The starting design was a 122-residue nanobody modelled against a YCII-related domain-containing protein from Sordariomycetes. It sat mostly on the target's helices, using all three CDR loops and part of its framework.

Target: MSLFRRLNPIATQFTSIPLPARTLLRPSIASSSAPRHPSFPGIISPIRTMATPAKKTEWLVVIPDKEGVHEKRLEVRPKHFEGIKPFEESGKFKMGGAVLNEVPKDGNPQNFSFYGSTIIVVADTKEEVLDIIKKDIYTENGVWDIEKVQIWPVLLAFRNP

Starting design: QVQLVESGGGSVQAGGSLRLSCAASGSISNLYFMGWYRQAPGKQRELVAAIYNNGIKIYADFVKGRFTISRDNAKNTVYLQMNSLKPEDTAVYYCKAYKFDEDDPGKVTSYWGQGTQVTVSS

Co-folded model of the target and the binder:
Amino acid sequence: MSLFRRLNPIATQFTSIPLPARTLLRPSIASSSAPRHPSFPGIISPIRTMATPAKKTEWLVVIPDKEGVHEKRLEVRPKHFEGIKPFEESGKFKMGGAVLNEVPKDGNPQNFSFYGSTIIVVADTKEEVLDIIKKDIYTENGVWDIEKVQIWPVLLAFRNP
Amino acid sequence: QVQLVESGGGSVQAGGSLRLSCAASGSISNLYFMGWYRQAPGKQRELVAAIYNNGIKIYADFVKGRFTISRDNAKNTVYLQMNSLKPEDTAVYYCKAYKFDEDDPGKVTSYWGQGTQVTVSS
């Protein structure tokens, strides 16, 4: 079984250059920053809807488990993993895993002390992220404590293989 | 226990459109998501799009707005509208359904159709 090594060759390159508003400006027309502008186009710019790139925000999510659900989490885990495959495969989930209260002493999940889960989700809004988490198999089966979920937008500076 | 029948494949010129259909039958209560995957020669099968029972839709990045997945619940059919097709979209397209299985850990919970060929020529 097993040995699937999923190595994503970096499909996602970070150009995240902090959009330093460094850019130079070009034209297009409408302006955004400086009204005193228009005397030229130069470097400049407008508004930049240009960027509705594909860029969507990435959200770090940490979801605690409810109390007393260790066995339920393990029982439901295969269904959870299969159910989220489209999110993983599409890159809508960029990272995911269990959060533990302490470092495990061995590789047996029965011996892990689960705090909950974490995921990085690509989405336009926090509300979209919350909707996805609320509808997850773990939430529907009483594993995740959705009332305690924490969600922050993040800018990842690097992501090593 | 779930049978999936795809249709709608064929050959088109680049820039053209096709609409794929996947009709599900059998024990289809509790389908959690249905979706489309594709496999080009020499490549691994990859997700194209999925639609969940709660209405969430997921698309692979290469779709870039060109494809739309939708579902007709009355017909238990999922569609993939594929517009602006490119030669690199040429592949066999497979329908997948994932069904909850509450009681039997050894039971298969994902089902695949037989595939339909899509060929996009320049």

Numbering is sequential along each chain, not by an antibody scheme. All structures and binding outcomes here were computed, not measured.

The binder's CDR2 covered target Pro86 and Phe87, while CDR1 lay against Gly83 and CDR3 reached Lys79 and Glu82. Framework residues Tyr37 and Leu47 met target Glu89.

## Round 1: Y52F and Y59L

Binder Tyr52 hydrogen-bonded to the target's Gly83 backbone and rested on Pro86 and Phe87, while Tyr59 grazed Ser90. The predicted consequence of both swaps was weakened binding. The pose shifted, Leu59 made no steady contact, and Phe52 packed without the hydrogen bond. The missing hydroxyl may have mattered, though neither swap was isolated.

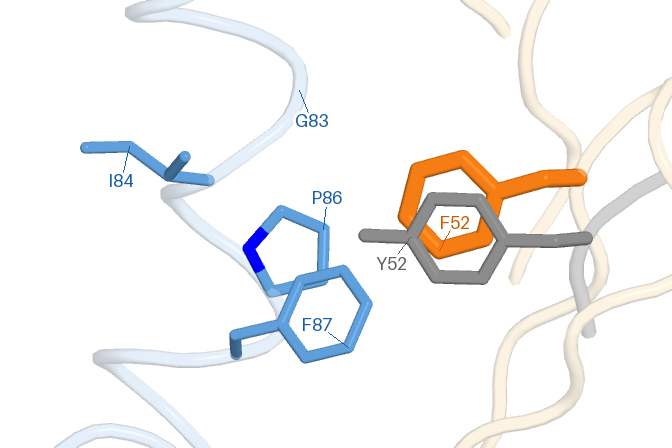
Y52F beside target Gly83, Pro86 and Phe87, with the old side chain gray, the new one orange and target residues blue. Dashes in these pictures mark polar contacts in a single prediction; only those that persist from model to model count as bonds in the text.

## Round 2: Y32M

In CDR1, Tyr32 touched target Gly83 and Ile137 and hydrogen-bonded to the Lys135 backbone. Once Y32M was made, the modelled interaction was undermined. Methionine kept the packing but not the bond, and binder Lys96 and Ser110 lost their links to target Glu82. These polar losses probably contributed.

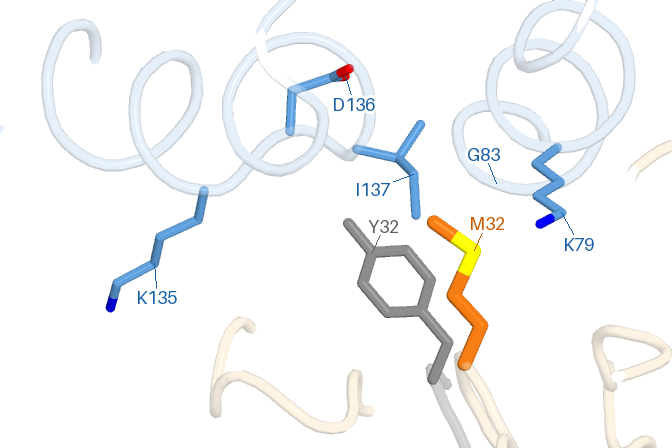
Y32M near target Gly83, Lys135 and Ile137.

## Round 3: Y52S and D103G

These swaps replaced the ring over target Pro86 and Phe87 and a CDR3 aspartate with no steady contact. With both, the binder was predicted to grip far worse. No reliable pose emerged, and this round could not separate lost ring packing from added loop flexibility.

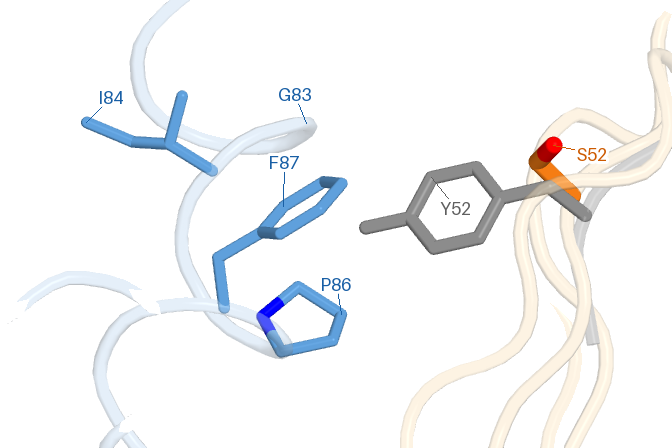
Y52S beside target Gly83, Pro86 and Phe87.

## Round 4: F33H

Phe33 of CDR1 lay against target Gly83 and Pro86. The F33H variant was predicted to bind more loosely. Histidine kept Pro86 and hydrogen-bonded to the target's Glu82 backbone, but the salt bridge from binder Lys96 and some CDR2 packing disappeared. The gains apparently did not cover the losses.

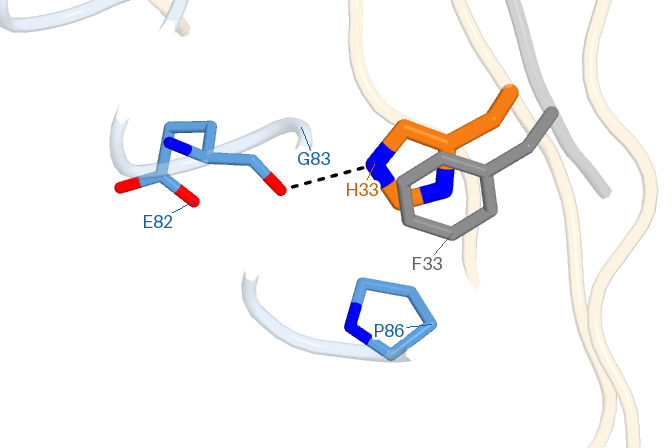
F33H beside target Glu82, Gly83 and Pro86.

## Round 5: I56E

Ile56 of CDR2 nestled against target Phe87 and Ile132. The computed grip of the I56E variant loosened sharply. Its placement was uncertain, plausibly because a carboxylate is costly to bury against hydrophobic side chains.

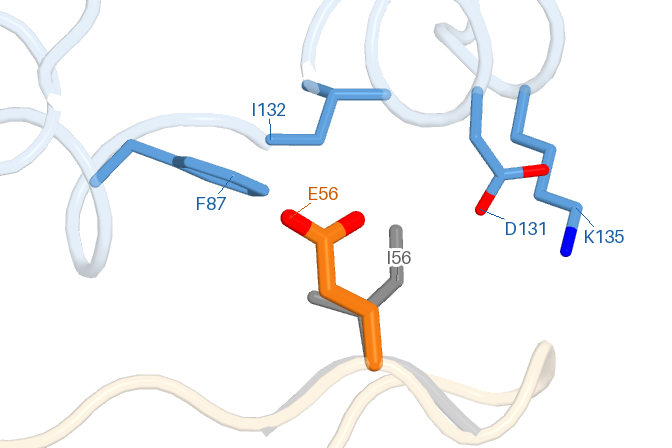
I56E, laid onto the earlier pose, near target Phe87, Asp131 and Ile132.

## Round 6: I58T

Binder Ile58 contacted target Pro86, Phe87 and Lys92. The predicted consequence of I58T was much weaker binding. No convincing pose remained. Threonine is branched like isoleucine, but its hydroxyl probably suited this largely nonpolar patch poorly.

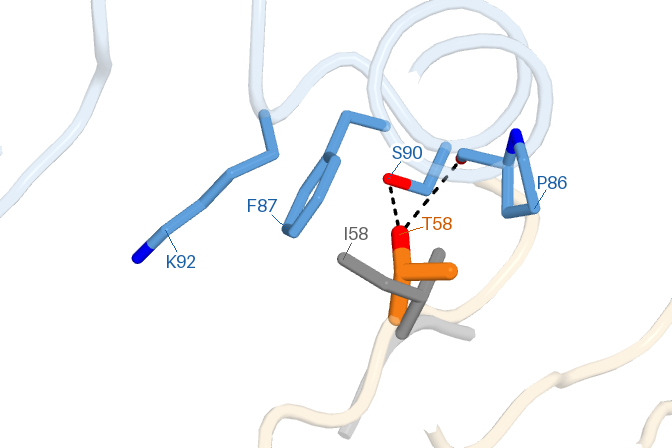
I58T beside target Pro86, Phe87 and Lys92.

## Round 7: I56L and G106T

Ile56 sat on target Phe87 and Ile132, and Gly106 of CDR3 had no steady partner. Once both swaps were made, the modelled interaction strengthened, and this became the baseline.

Leu56 added target Lys135, while Thr106 brushed Glu75 and Pro78. Binder Asn54 gained hydrogen bonds to Glu140 and the Lys135 backbone, although some contacts, including the Lys96 salt bridge, dropped out. CDR2 may have seated better, but neither swap alone could be credited.

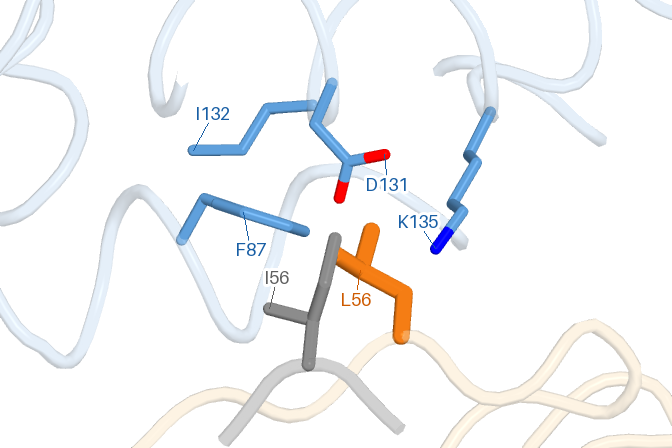
I56L near target Phe87, Ile132 and Lys135.

## Round 8: Y52E

In the new baseline, Tyr52 leaned on target Gly83 and Phe87, retaining its hydrogen bond. With Y52E, the binder was predicted to grip much worse. It found no dependable pose, probably because glutamate offered charge in place of a broad ring and a hydrogen-bond donor.

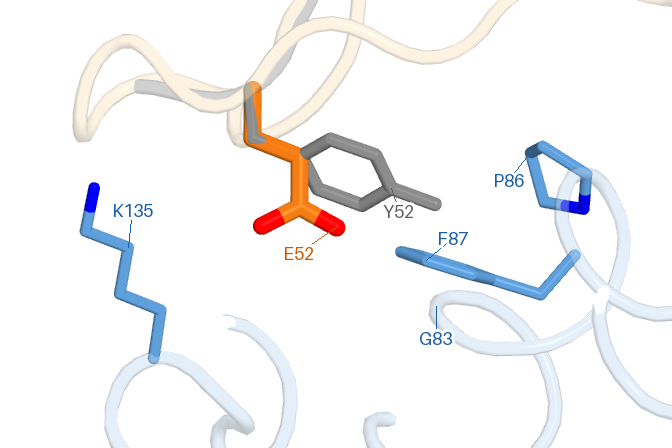
Y52E, laid onto the earlier pose, near target Gly83, Pro86 and Phe87.

## Round 9: Y52S

The same tyrosine over target Gly83 and Phe87 became serine, this time alone. The variant was predicted to bind far more loosely. With no trustworthy pose, the likely lesson was that a hydroxyl needed the ring's reach and packing.

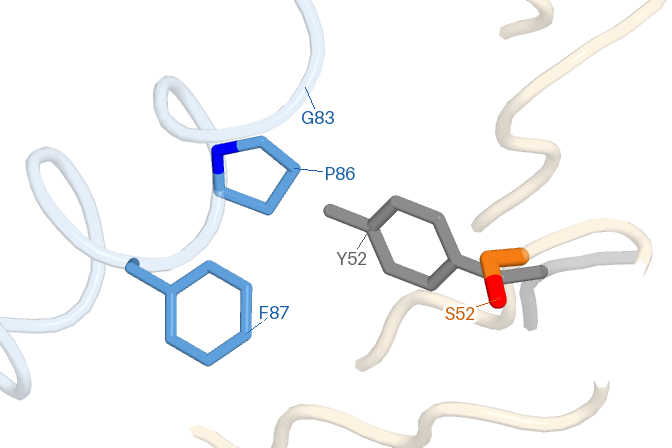
Y52S beside target Gly83, Pro86 and Phe87.

## Round 10: N54R and L56F

Binder Asn54 hydrogen-bonded to target Lys135 and Glu140, and Leu56 touched Phe87, Ile132 and Lys135. The double variant's computed grip loosened greatly. No pose could be trusted. Either larger side chain may have crowded the site, and arginine may have been repelled by Lys135.

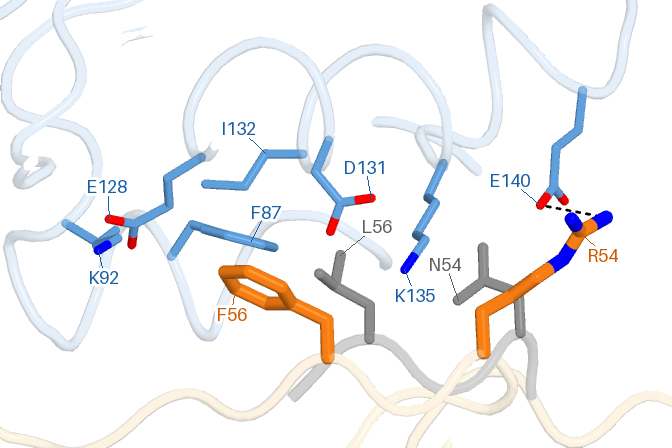
L56F and N54R near target Phe87, Ile132, Lys135 and Glu140.

## Round 11: I58V

Ile58 still rested on target Pro86, Phe87 and Lys92. The predicted consequence of I58V was strengthened binding, so it joined the baseline. Valine kept those partners in a shifted pose, while binder Tyr98 eased off target Glu82. Since similarly sized threonine had fared poorly, this position seemed to need nonpolar character more than bulk.

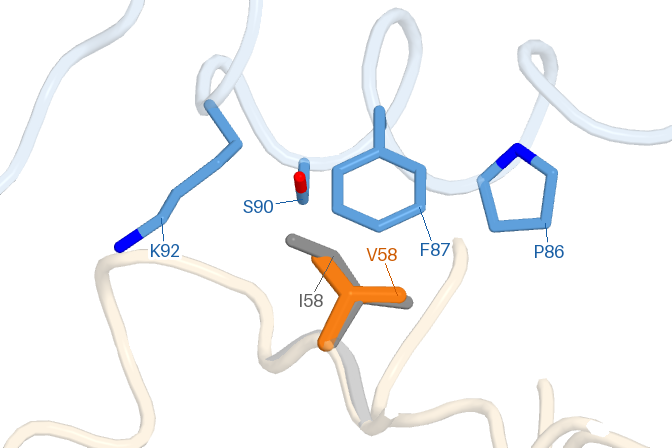
I58V, with the old binder laid onto the new pose, beside target Pro86, Phe87 and Lys92.

## Round 12: T106S

Binder Thr106 only skimmed target Glu75 and Pro78. Once T106S was made, the modelled interaction stayed about the same, and the baseline kept threonine. The pose moved and serine also brushed Lys79, but such peripheral contacts seemed to matter little.

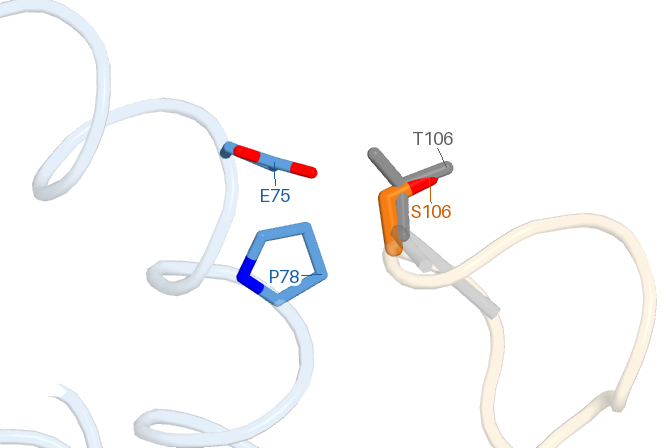
T106S, with the old binder laid onto the new pose, near target Glu75 and Pro78.

## Round 13: Y32E and A50W

Binder Tyr32 lay on target Gly83 and Ile137, and Ala50 on Pro86. With both swaps, the predicted grip was far worse. Glu32 had no steady contact, and although Trp50 touched Pro86, the pose shifted and binder Phe33 lost that proline. Either the charge or the bulk could have been responsible.

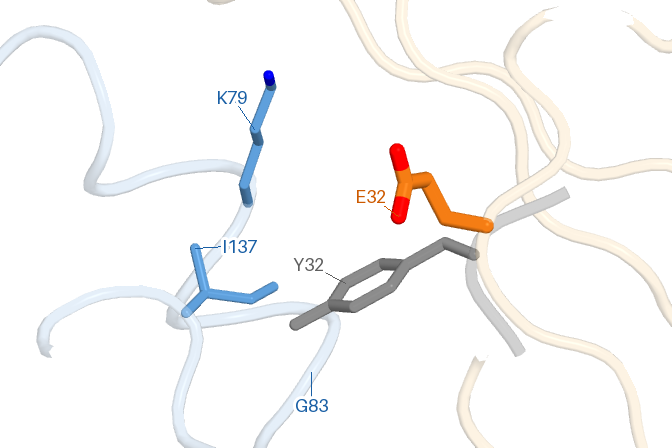
Y32E near target Lys79, Gly83 and Ile137.

## Round 14: Y98V

Tyr98 of CDR3 by now made only glancing contact with target Glu82. The Y98V variant was predicted to bind more tightly and became the baseline. Valine packed against Glu82, suggesting that a compact side chain fitted this pose better than the ring.

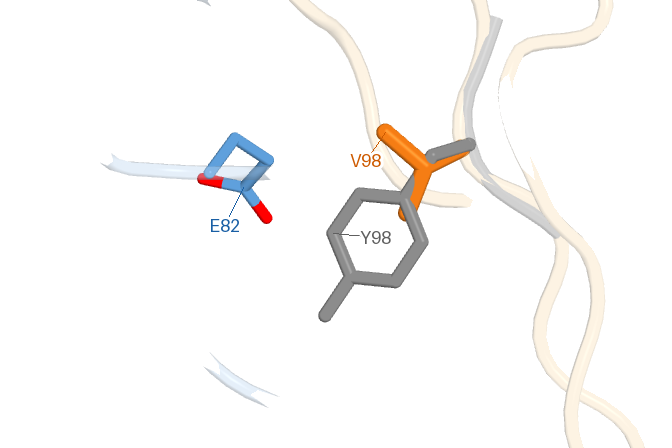
Y98V beside target Glu82.

## Round 15: K96D

In this baseline, binder Lys96 again formed a salt bridge with target Glu82. The computed grip of the K96D variant loosened markedly. Aspartate found no steady partner, and binder Val98 lost Glu82 too, consistent with attraction turning into repulsion.

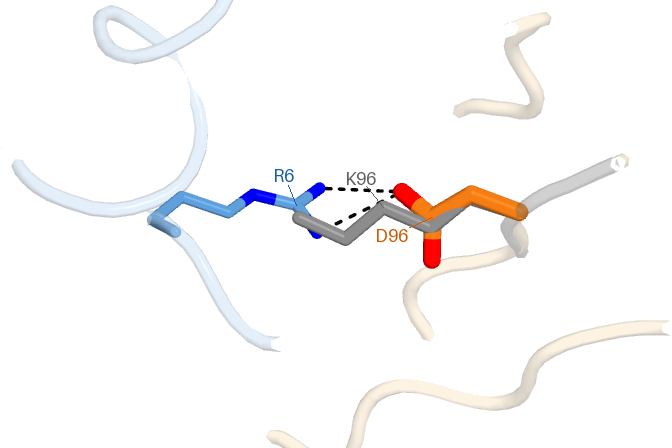
K96D, with the old binder laid onto the new pose, shown with target Arg6.

## The resulting design

The best design came from round 14 and carried I56L, I58V, Y98V and G106T. It was predicted to bind far better than the start, with a confidently modelled interface.

Final design: QVQLVESGGGSVQAGGSLRLSCAASGSISNLYFMGWYRQAPGKQRELVAAIYNNGLKVYADFVKGRFTISRDNAKNTVYLQMNSLKPEDTAVYYCKAVKFDEDDPTKVTSYWGQGTQVTVSS

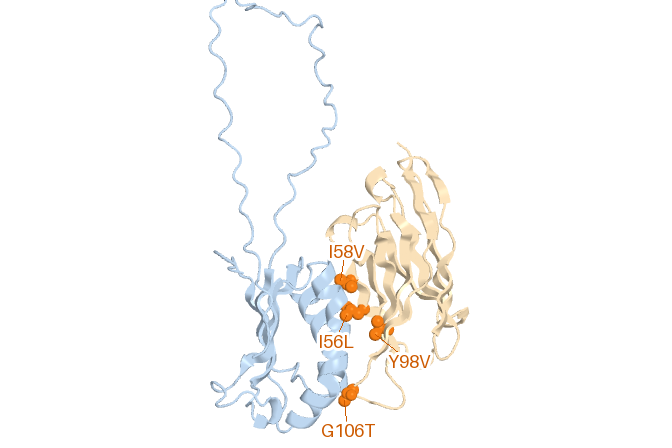
The final complex, target pale blue and binder pale orange, with changed side chains as orange spheres.

The predictions favored nonpolar cover for target Pro86, Phe87 and Ile132, with leucine at binder position 56 and valine at 58. They also favored the binder's aromatic Tyr32, Phe33 and Tyr52 around target Gly83, with Tyr52 bonding to its backbone. Target Glu82 was best served by a positive Lys96 and a compact Val98. Binder Asn54, Tyr37 and Ser110 supplied hydrogen bonds, though their individual worth was not tested.

The predictions argued against acidic residues at binder positions 52, 56 and 96, and small polar ones at 52 and 58. Added bulk at 50, 54 and 56 also looked unfavorable, but was tried only in paired swaps.